User: What surface does this 91-residue minibinder cover on its target, a calcineurin-like phosphoesterase domain-containing protein from unclassified Caudoviricetes?

Target: MSRLFFTGCTHFGHANIIKLANRPFADIKQMDEALTDYWNETVRPSDRVYHLGDFAWWKKDPMPYLDRLNGEIILLRGNHDPDNWGEVYCEIKRYKRLWCMMHYPIEEWNGWFRGAAHVHCHTHKKQLVSAERRFNVGVDATAFRPINIDELEALI

Starting binder: GYIEELFEILAKRNDARIREEEEEDPEKAKELYKEAEKLYEELKEVVKRENLNKDDFFEAIEEGMEKKGLSRYFFSFKKLARKIIKEVEAQ

Predicted structure:
């Protein structure tokens, strides 16, 4: 049976992100290898991953990176992605809860009064819980690997 | 033709994966997972039968996406297609 993960802001191939987000990697090669290894240690081939944007250096074809990563990967669009990549906003249901996905953190989201959760990235902050039922799932907050939705549900 | 057939199977498989994602009953989730695996094998059989390459598969994905509104799955479908083509070619 498959599991469900969220992640974002991997920035594959993006040298400047190492300094900008204070990532513990010496260069692009070390970062890309570490991100790939951590992903594949966490995610099985049968699993699904929603990636909330800023997947790779802008203008690069994502397929070579995607081919190396386990799981079925749904790419949302971030601010560094080409305009023709993925969707900006996505909703799914799990645990009888609506999960509202967007690259950016938003202040209000669909279904809040019914217990809906929001997952985002973008900020490169290290805190997972960014507000009540709102989670920063960017790799800088999740030990550089995708996070299982079960872990987020446990925090609600 | 095979273009329509491939995309219909892709869409059906994706629907099973989404329904599994939302399913809380472990036994029903297991059934949906098995349905998706069966449809994966059907995709491989179409590829073998029609002797398709990566570009043929991508054409079916691109054409189907315009008709069905499944654009969020575009890259996941392309990734799946590349995996299937490699598996069939290795046999």
């Amino acid at each position: 049976m498959s599991r469900l993960f969220f992640t974002g802001c991997t920035h594959f191939g993006h040298a400047n992100i190492i300094k900008l987000a204070n990532r513990p990697f010496a260069d692009i090669k070390q970062m890309d290898e570490a991100l790939t290894d951590y992903w594949n240690e966490t995610v099985r081939p049968s699993d699904r991953v929603y990636h909330l944007g800023d997947f790779a250096w802008w203008k690069k074809d994502p397929m070579p990176y995607l081919d190396r990563l386990n799981g079925e990967i749904i790419l949302l669009r971030g601010n560094h992605d080409p305009d023709n990549w993925g969707e900006v906003y996505c909703e799914i249901k799990r645990y009888k809860r609506l999960w509202c996905m967007m690259h950016y953190p938003i202040e209000e989201w669909n279904g809040w009064f019914r217990g809906a959760a929001h997952v985002h990235c973008h900020t490169h902050k290290k805190q997972l819980v960014s507000a009540e039922r709102r989670f920063n799932v960017g790799v800088d907050a999740t030990a550089f690997r995708p996070i299982n939705i079960d872990e987020l549900e446990a925090l609600i | 033709g095979y273009i329509e057939e491939l995309f219909e199977i892709l869409a059906k498989r994706n629907d099973a994966r989404i329904r599994e994602e939302e399913e809380e009953d472990p036994e029903k989730a297991k059934e949906l997972y098995k349905e998706a695996e069966k449809l994966y094998e059907e995709l491989k059989e179409v590829v073998k039968r029609e002797n398709l390459n990566k570009d043929d598969f991508f054409e079916a994905i691109e054409e189907g996406m315009e008709k069905k509104g499944l654009s969020r799955y575009f890259f996941s479908f392309k990734k799946l297609a590349r995996k299937i083509i490699k598996e069939v070619e290795a046999q």

Expert: It covers several strands, their loops and a helix. Charged target residues such as R48 and E72 lie alongside a hydrophobic patch around L66, L75 and W85. All structures and binding effects here are computed and would need experiments to confirm them.

User: Each trial mutates the template, the best binder so far. What does I18→D do in helix 1, where isoleucine grazes target R48?

Expert: Predicted binding is stronger. D18 forms a salt bridge with R48, and binder N14 gains a hydrogen bond to it. A carboxylate probably suits this positive residue better than a hydrocarbon does. D18 joins the template.

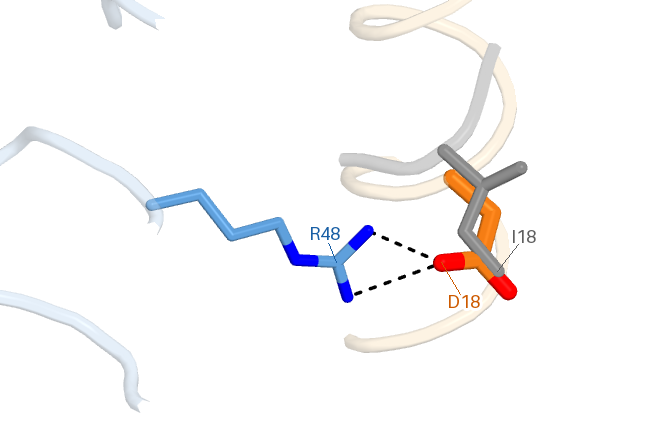
I18→D beside target R48, with the old side chain gray, the new one orange and target residues blue. In every panel, a dashed line is a polar contact in that particular model; the text goes by what most predictions agree on, which may be fewer bonds.

User: What about E21→R, A29→H, K30→A and R82→G? E21 pairs with target R48, hydrogen-bonds to Y50 and R94, and packs against L4, Y50 and I92. A29 grazes target M1, K30 rests on it, and R82 contacts M63 and D67.

Expert: Predicted binding is much weaker. R21 pairs with target E72 but sits near the like-charged R48, and the other new residues make no steady contact. Charge reversal may contribute, though it isn't isolated.

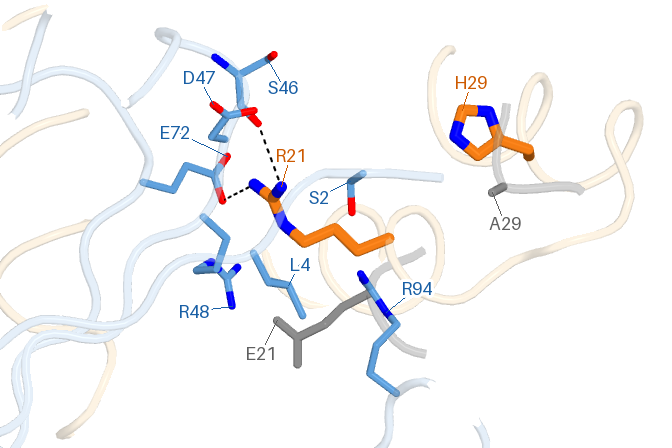
E21→R and A29→H, with target S2, S46, R48 and E72.

User: And P26→E in helix 2, where proline brushes target M1?

Expert: It is predicted to be neutral, so P26 stays. Glutamate also just brushes M1, suggesting a peripheral position.

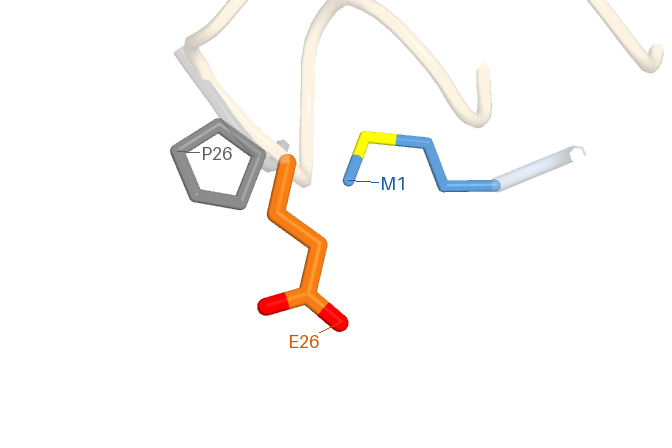
P26→E near target M1.

User: Loop residue R72 lies against target I74, E87 and C90, forming a salt bridge with E87. What does R72→F do?

Expert: The prediction hardly moves, and R72 is kept. Phenylalanine adds packing against target Y50 and L76, perhaps offsetting the lost salt bridge.

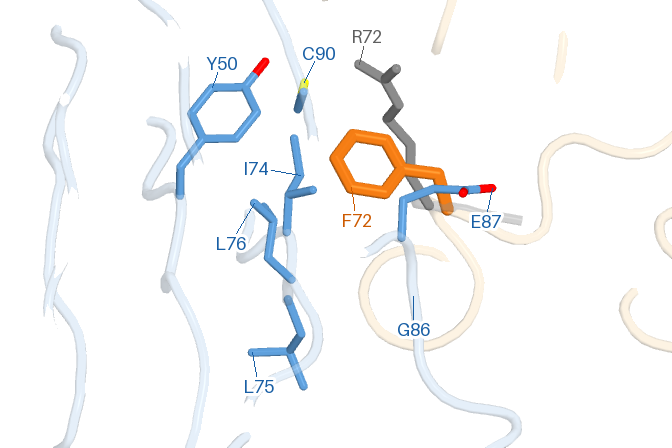
R72→F among target Y50, I74, L76, E87 and C90.

User: How do R13→T, D18→S, E21→R and E24→Q fare? R13 pairs with target E72, D18 and E21 pair with R48, and E24 rests on K96.

Expert: This variant comes out far behind in the prediction. It has no reliable pose from which to read contacts. Removing so much charge pairing is a plausible cause.

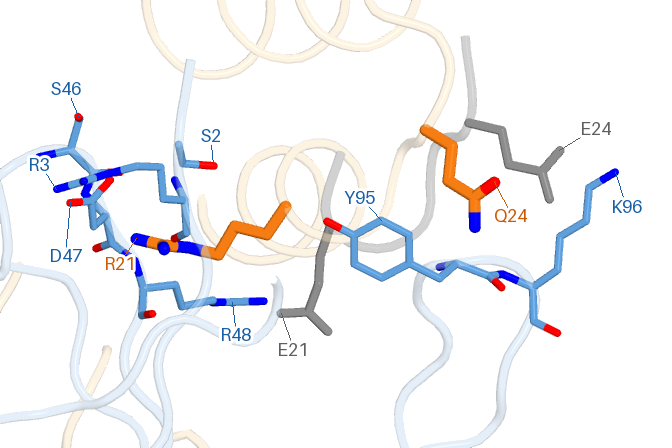
E21→R and E24→Q overlaid on the template's pose, near target R48, Y95 and K96.

User: What of E21→D, E22→K, E24→P and Y33→H? Besides the contacts of E21 and E24, E22 lies against target K93, and Y33 against M1 and S46.

Expert: Together they are predicted to be very harmful. D21 still pairs with target R48 but loses L4, Y50, I92 and R94. K22 only skims the target, while P24 and H33 lose steady contact. Glutamate's reach may matter at 21, but any of these mutations could contribute.

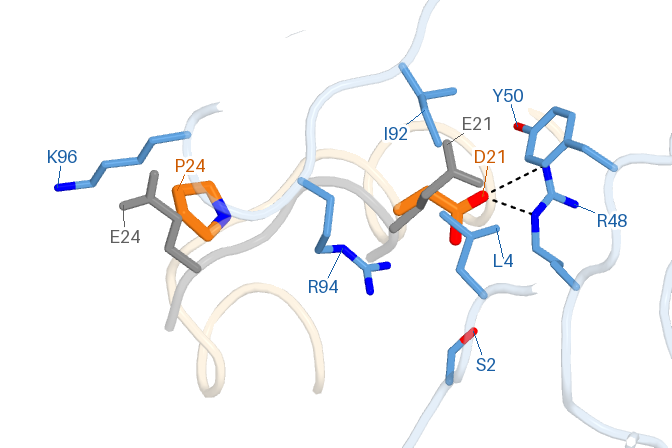
E21→D and E24→P, with target L4, R48, Y50, I92 and K96.

User: Consider R13→H, A29→V, R72→Y and F75→L. R13 and R72 form salt bridges, A29 grazes target M1, and F75 in helix 4 nestles against P62, M63, L66, L75 and W85.

Expert: Predicted binding weakens sharply. V29 packs against target M1, but H13 and Y72 form no salt bridges, and the smaller L75 of the binder misses P62 and M63. These losses may add up.

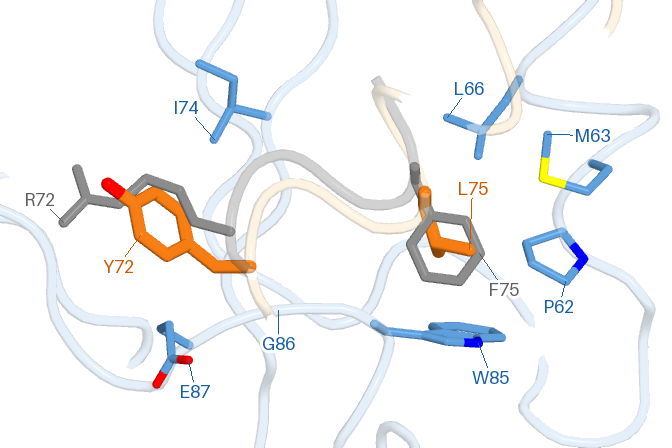
F75→L and R72→Y, with target P62, M63, L66, W85 and E87.

User: What about E22→F alone, where glutamate lies against target K93?

Expert: It is predicted to be deleterious. Phenylalanine still touches K93, so the contacts don't explain the drop. An acid may simply suit that lysine better.

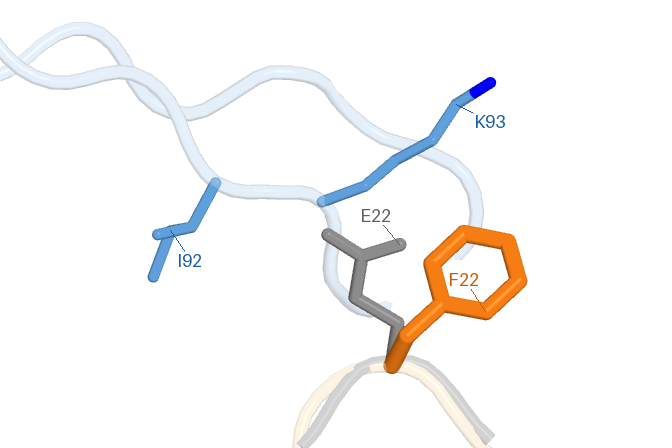
E22→F beside target I92 and K93.

User: And E24→R, P26→M, F75→I and S76→F? E24 touches target K96 and F75 the hydrophobic patch, while P26 and S76 skim M1 and I73, respectively.

Expert: The set comes out behind in the prediction. R24 only grazes target Y95, M26 has no steady contact, and F76 meets E72. Like leucine, isoleucine at 75 misses P62 and M63, possibly covering the patch too sparsely.

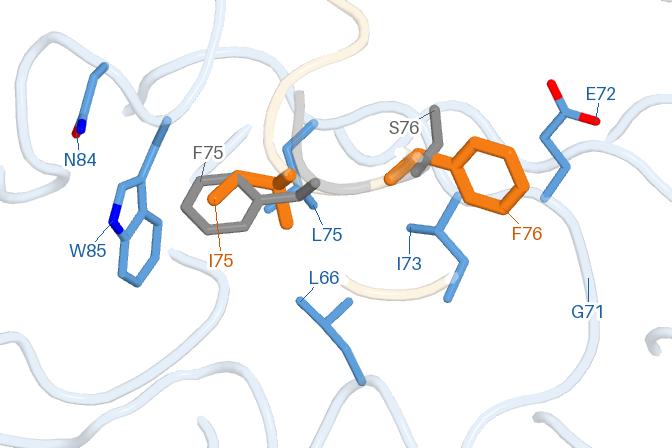
F75→I and S76→F, with target L66, E72, L75 and W85.

User: What about E24→L, Y33→F, F75→Y and S76→D? The old residues touch target K96, M1 and S46, the hydrophobic patch, and I73, respectively.

Expert: Predicted binding is weaker. L24 keeps target K96, but F33 loses M1 and Y75 loses W85. D76 hydrogen-bonds to the I73 backbone while approaching the negative E72. Repulsion or poorer packing could be responsible.

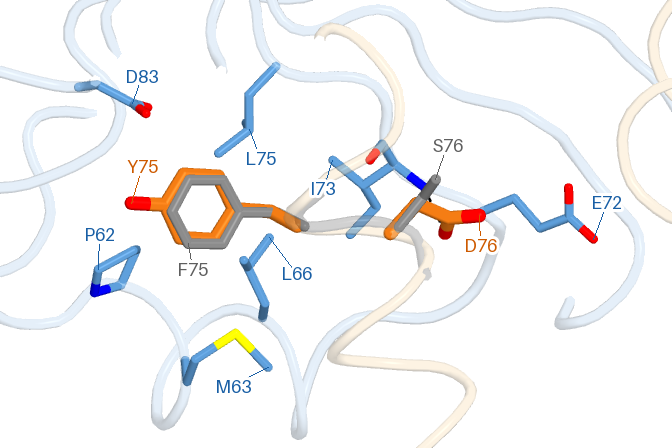
F75→Y and S76→D, with target P62, L66, E72 and I73.

User: K79 in helix 4 packs against target L66 and I73 and hydrogen-bonds to the backbone of L69 and G71. What does K79→Y do?

Expert: This mutation alone is predicted to be highly deleterious. Tyrosine retains only L66. Lysine's flexible chain probably delivers its amine to backbone carbonyls in a way that a rigid ring cannot.

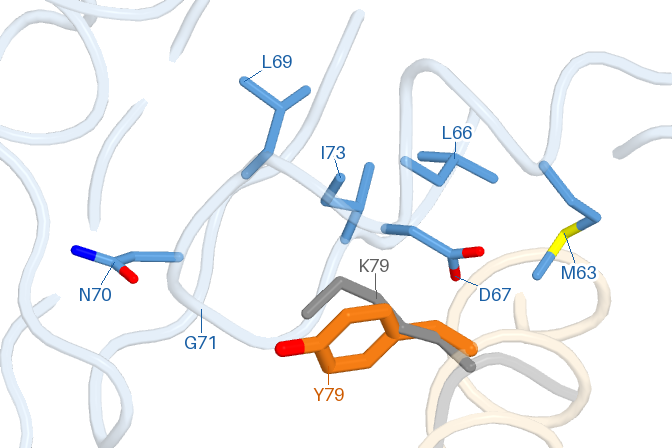
K79→Y, with target L66, L69, G71 and I73.

User: And E24→D, in the loop resting on target K96?

Expert: It is predicted to be harmless, without a clear gain, so E24 remains. Aspartate pairs with target R94 and hydrogen-bonds to the Y95 and K96 backbone. Either acid appears to fit.

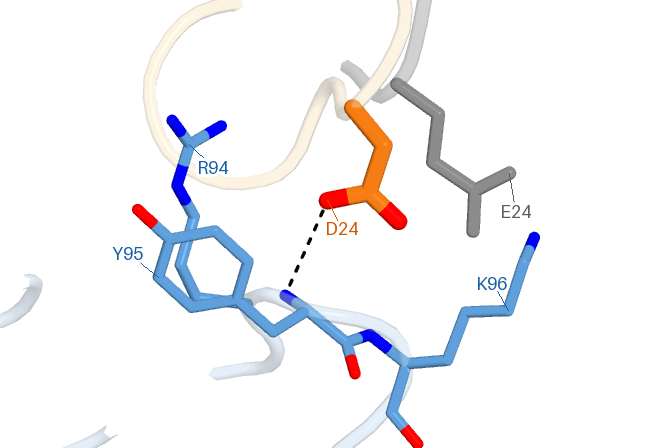
E24→D beside target R94, Y95 and K96.

User: R82 packs against target M63 and forms a salt bridge with D67. What about R82→H?

Expert: Predicted binding is about the same, and R82 stays. Histidine loses M63 but hydrogen-bonds to D67, which may be enough.

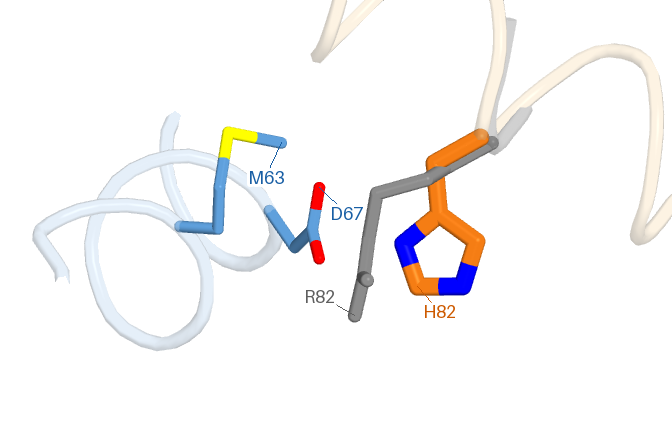
R82→H near target M63 and D67.

User: What does Y73→W do, where the loop tyrosine leans on target I74?

Expert: It comes out behind in the prediction. Tryptophan keeps I74 and also reaches R48. The contacts give no clear cause, though the larger ring might disturb the charge pairing there.

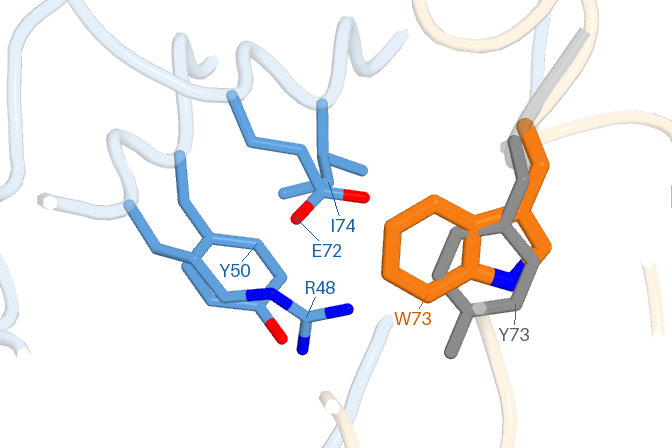
Y73→W, with target R48, Y50, E72 and I74.

User: How about I3→K, Y33→F, K68→Q and S76→A? I3 and K68 make no steady target contact, Y33 lies on M1 and S46, and S76 skims I73.

Expert: The combination is predicted to be beneficial and becomes the template. F33 keeps both target contacts, A76 grazes E72 and I73, and K3 and Q68 still lack steady contact. The interface doesn't explain the gain, and no single mutation can be credited.

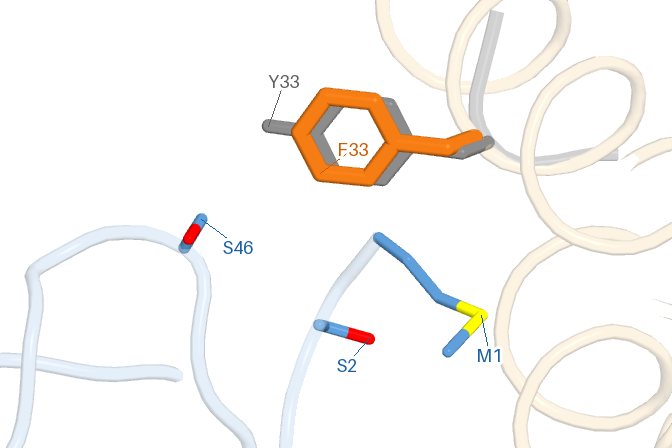
Y33→F beside target M1, S2 and S46.

User: And A11→K, L43→I, N53→T and A76→S? Of these residues, only A76 touches the target, lightly, at E72 and I73.

Expert: The set is predicted to be neutral, leaving the template unchanged. S76 grazes the same residues, and the others still make no steady contact. Binder R13 loses its salt bridge with target E72, apparently at little cost.

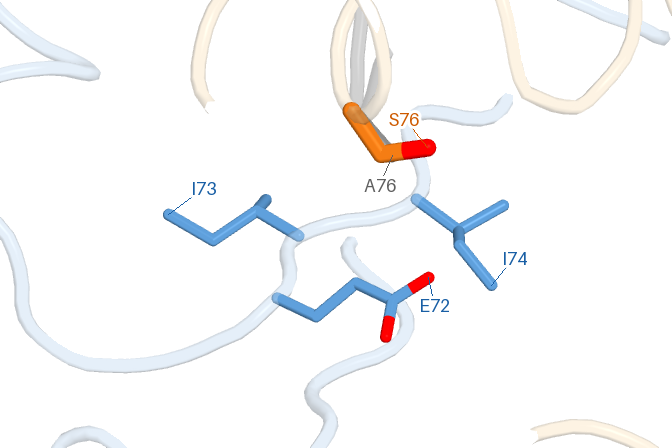
A76→S near target E72, I73 and I74.

User: Which design is best overall?

Expert: The one carrying I3→K, I18→D, Y33→F, K68→Q and S76→A. It comes out far ahead of the start in the prediction, with a confidently modelled interface.

Final binder: GYKEELFEILAKRNDARDREEEEEDPEKAKELFKEAEKLYEELKEVVKRENLNKDDFFEAIEEGMEKQGLSRYFFAFKKLARKIIKEVEAQ

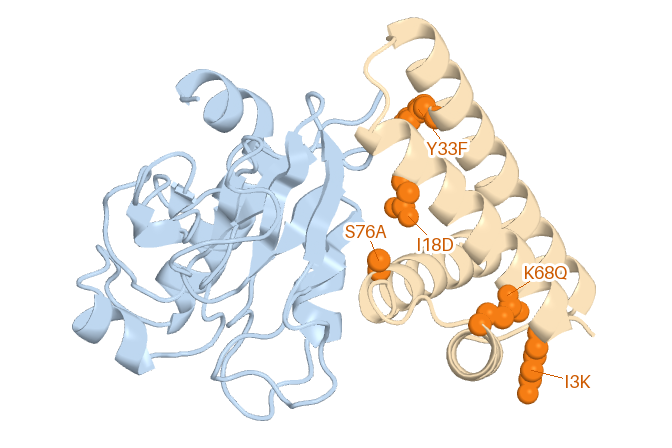
The final complex, with the target pale blue, the binder pale orange and mutated side chains as orange spheres.

User: What does this target want from a binder?

Expert: The predictions favor an acid at binder position 18 facing target R48, lysine at 79 reaching the L69 and G71 backbone, glutamate at 22 beside K93, and tyrosine at 73 on I74. They also favor keeping E21 against target R48 and Y50, and F75 on the hydrophobic patch, although those two were changed only alongside other residues.

There is more latitude elsewhere in the binder: either acid at 24, arginine or phenylalanine at 72, arginine or histidine at 82, and a small residue at 76. The predictions argue against an aromatic at 22, tyrosine at 79 and tryptophan at 73 and, less directly, against a positive charge at 21 or a smaller side chain at 75.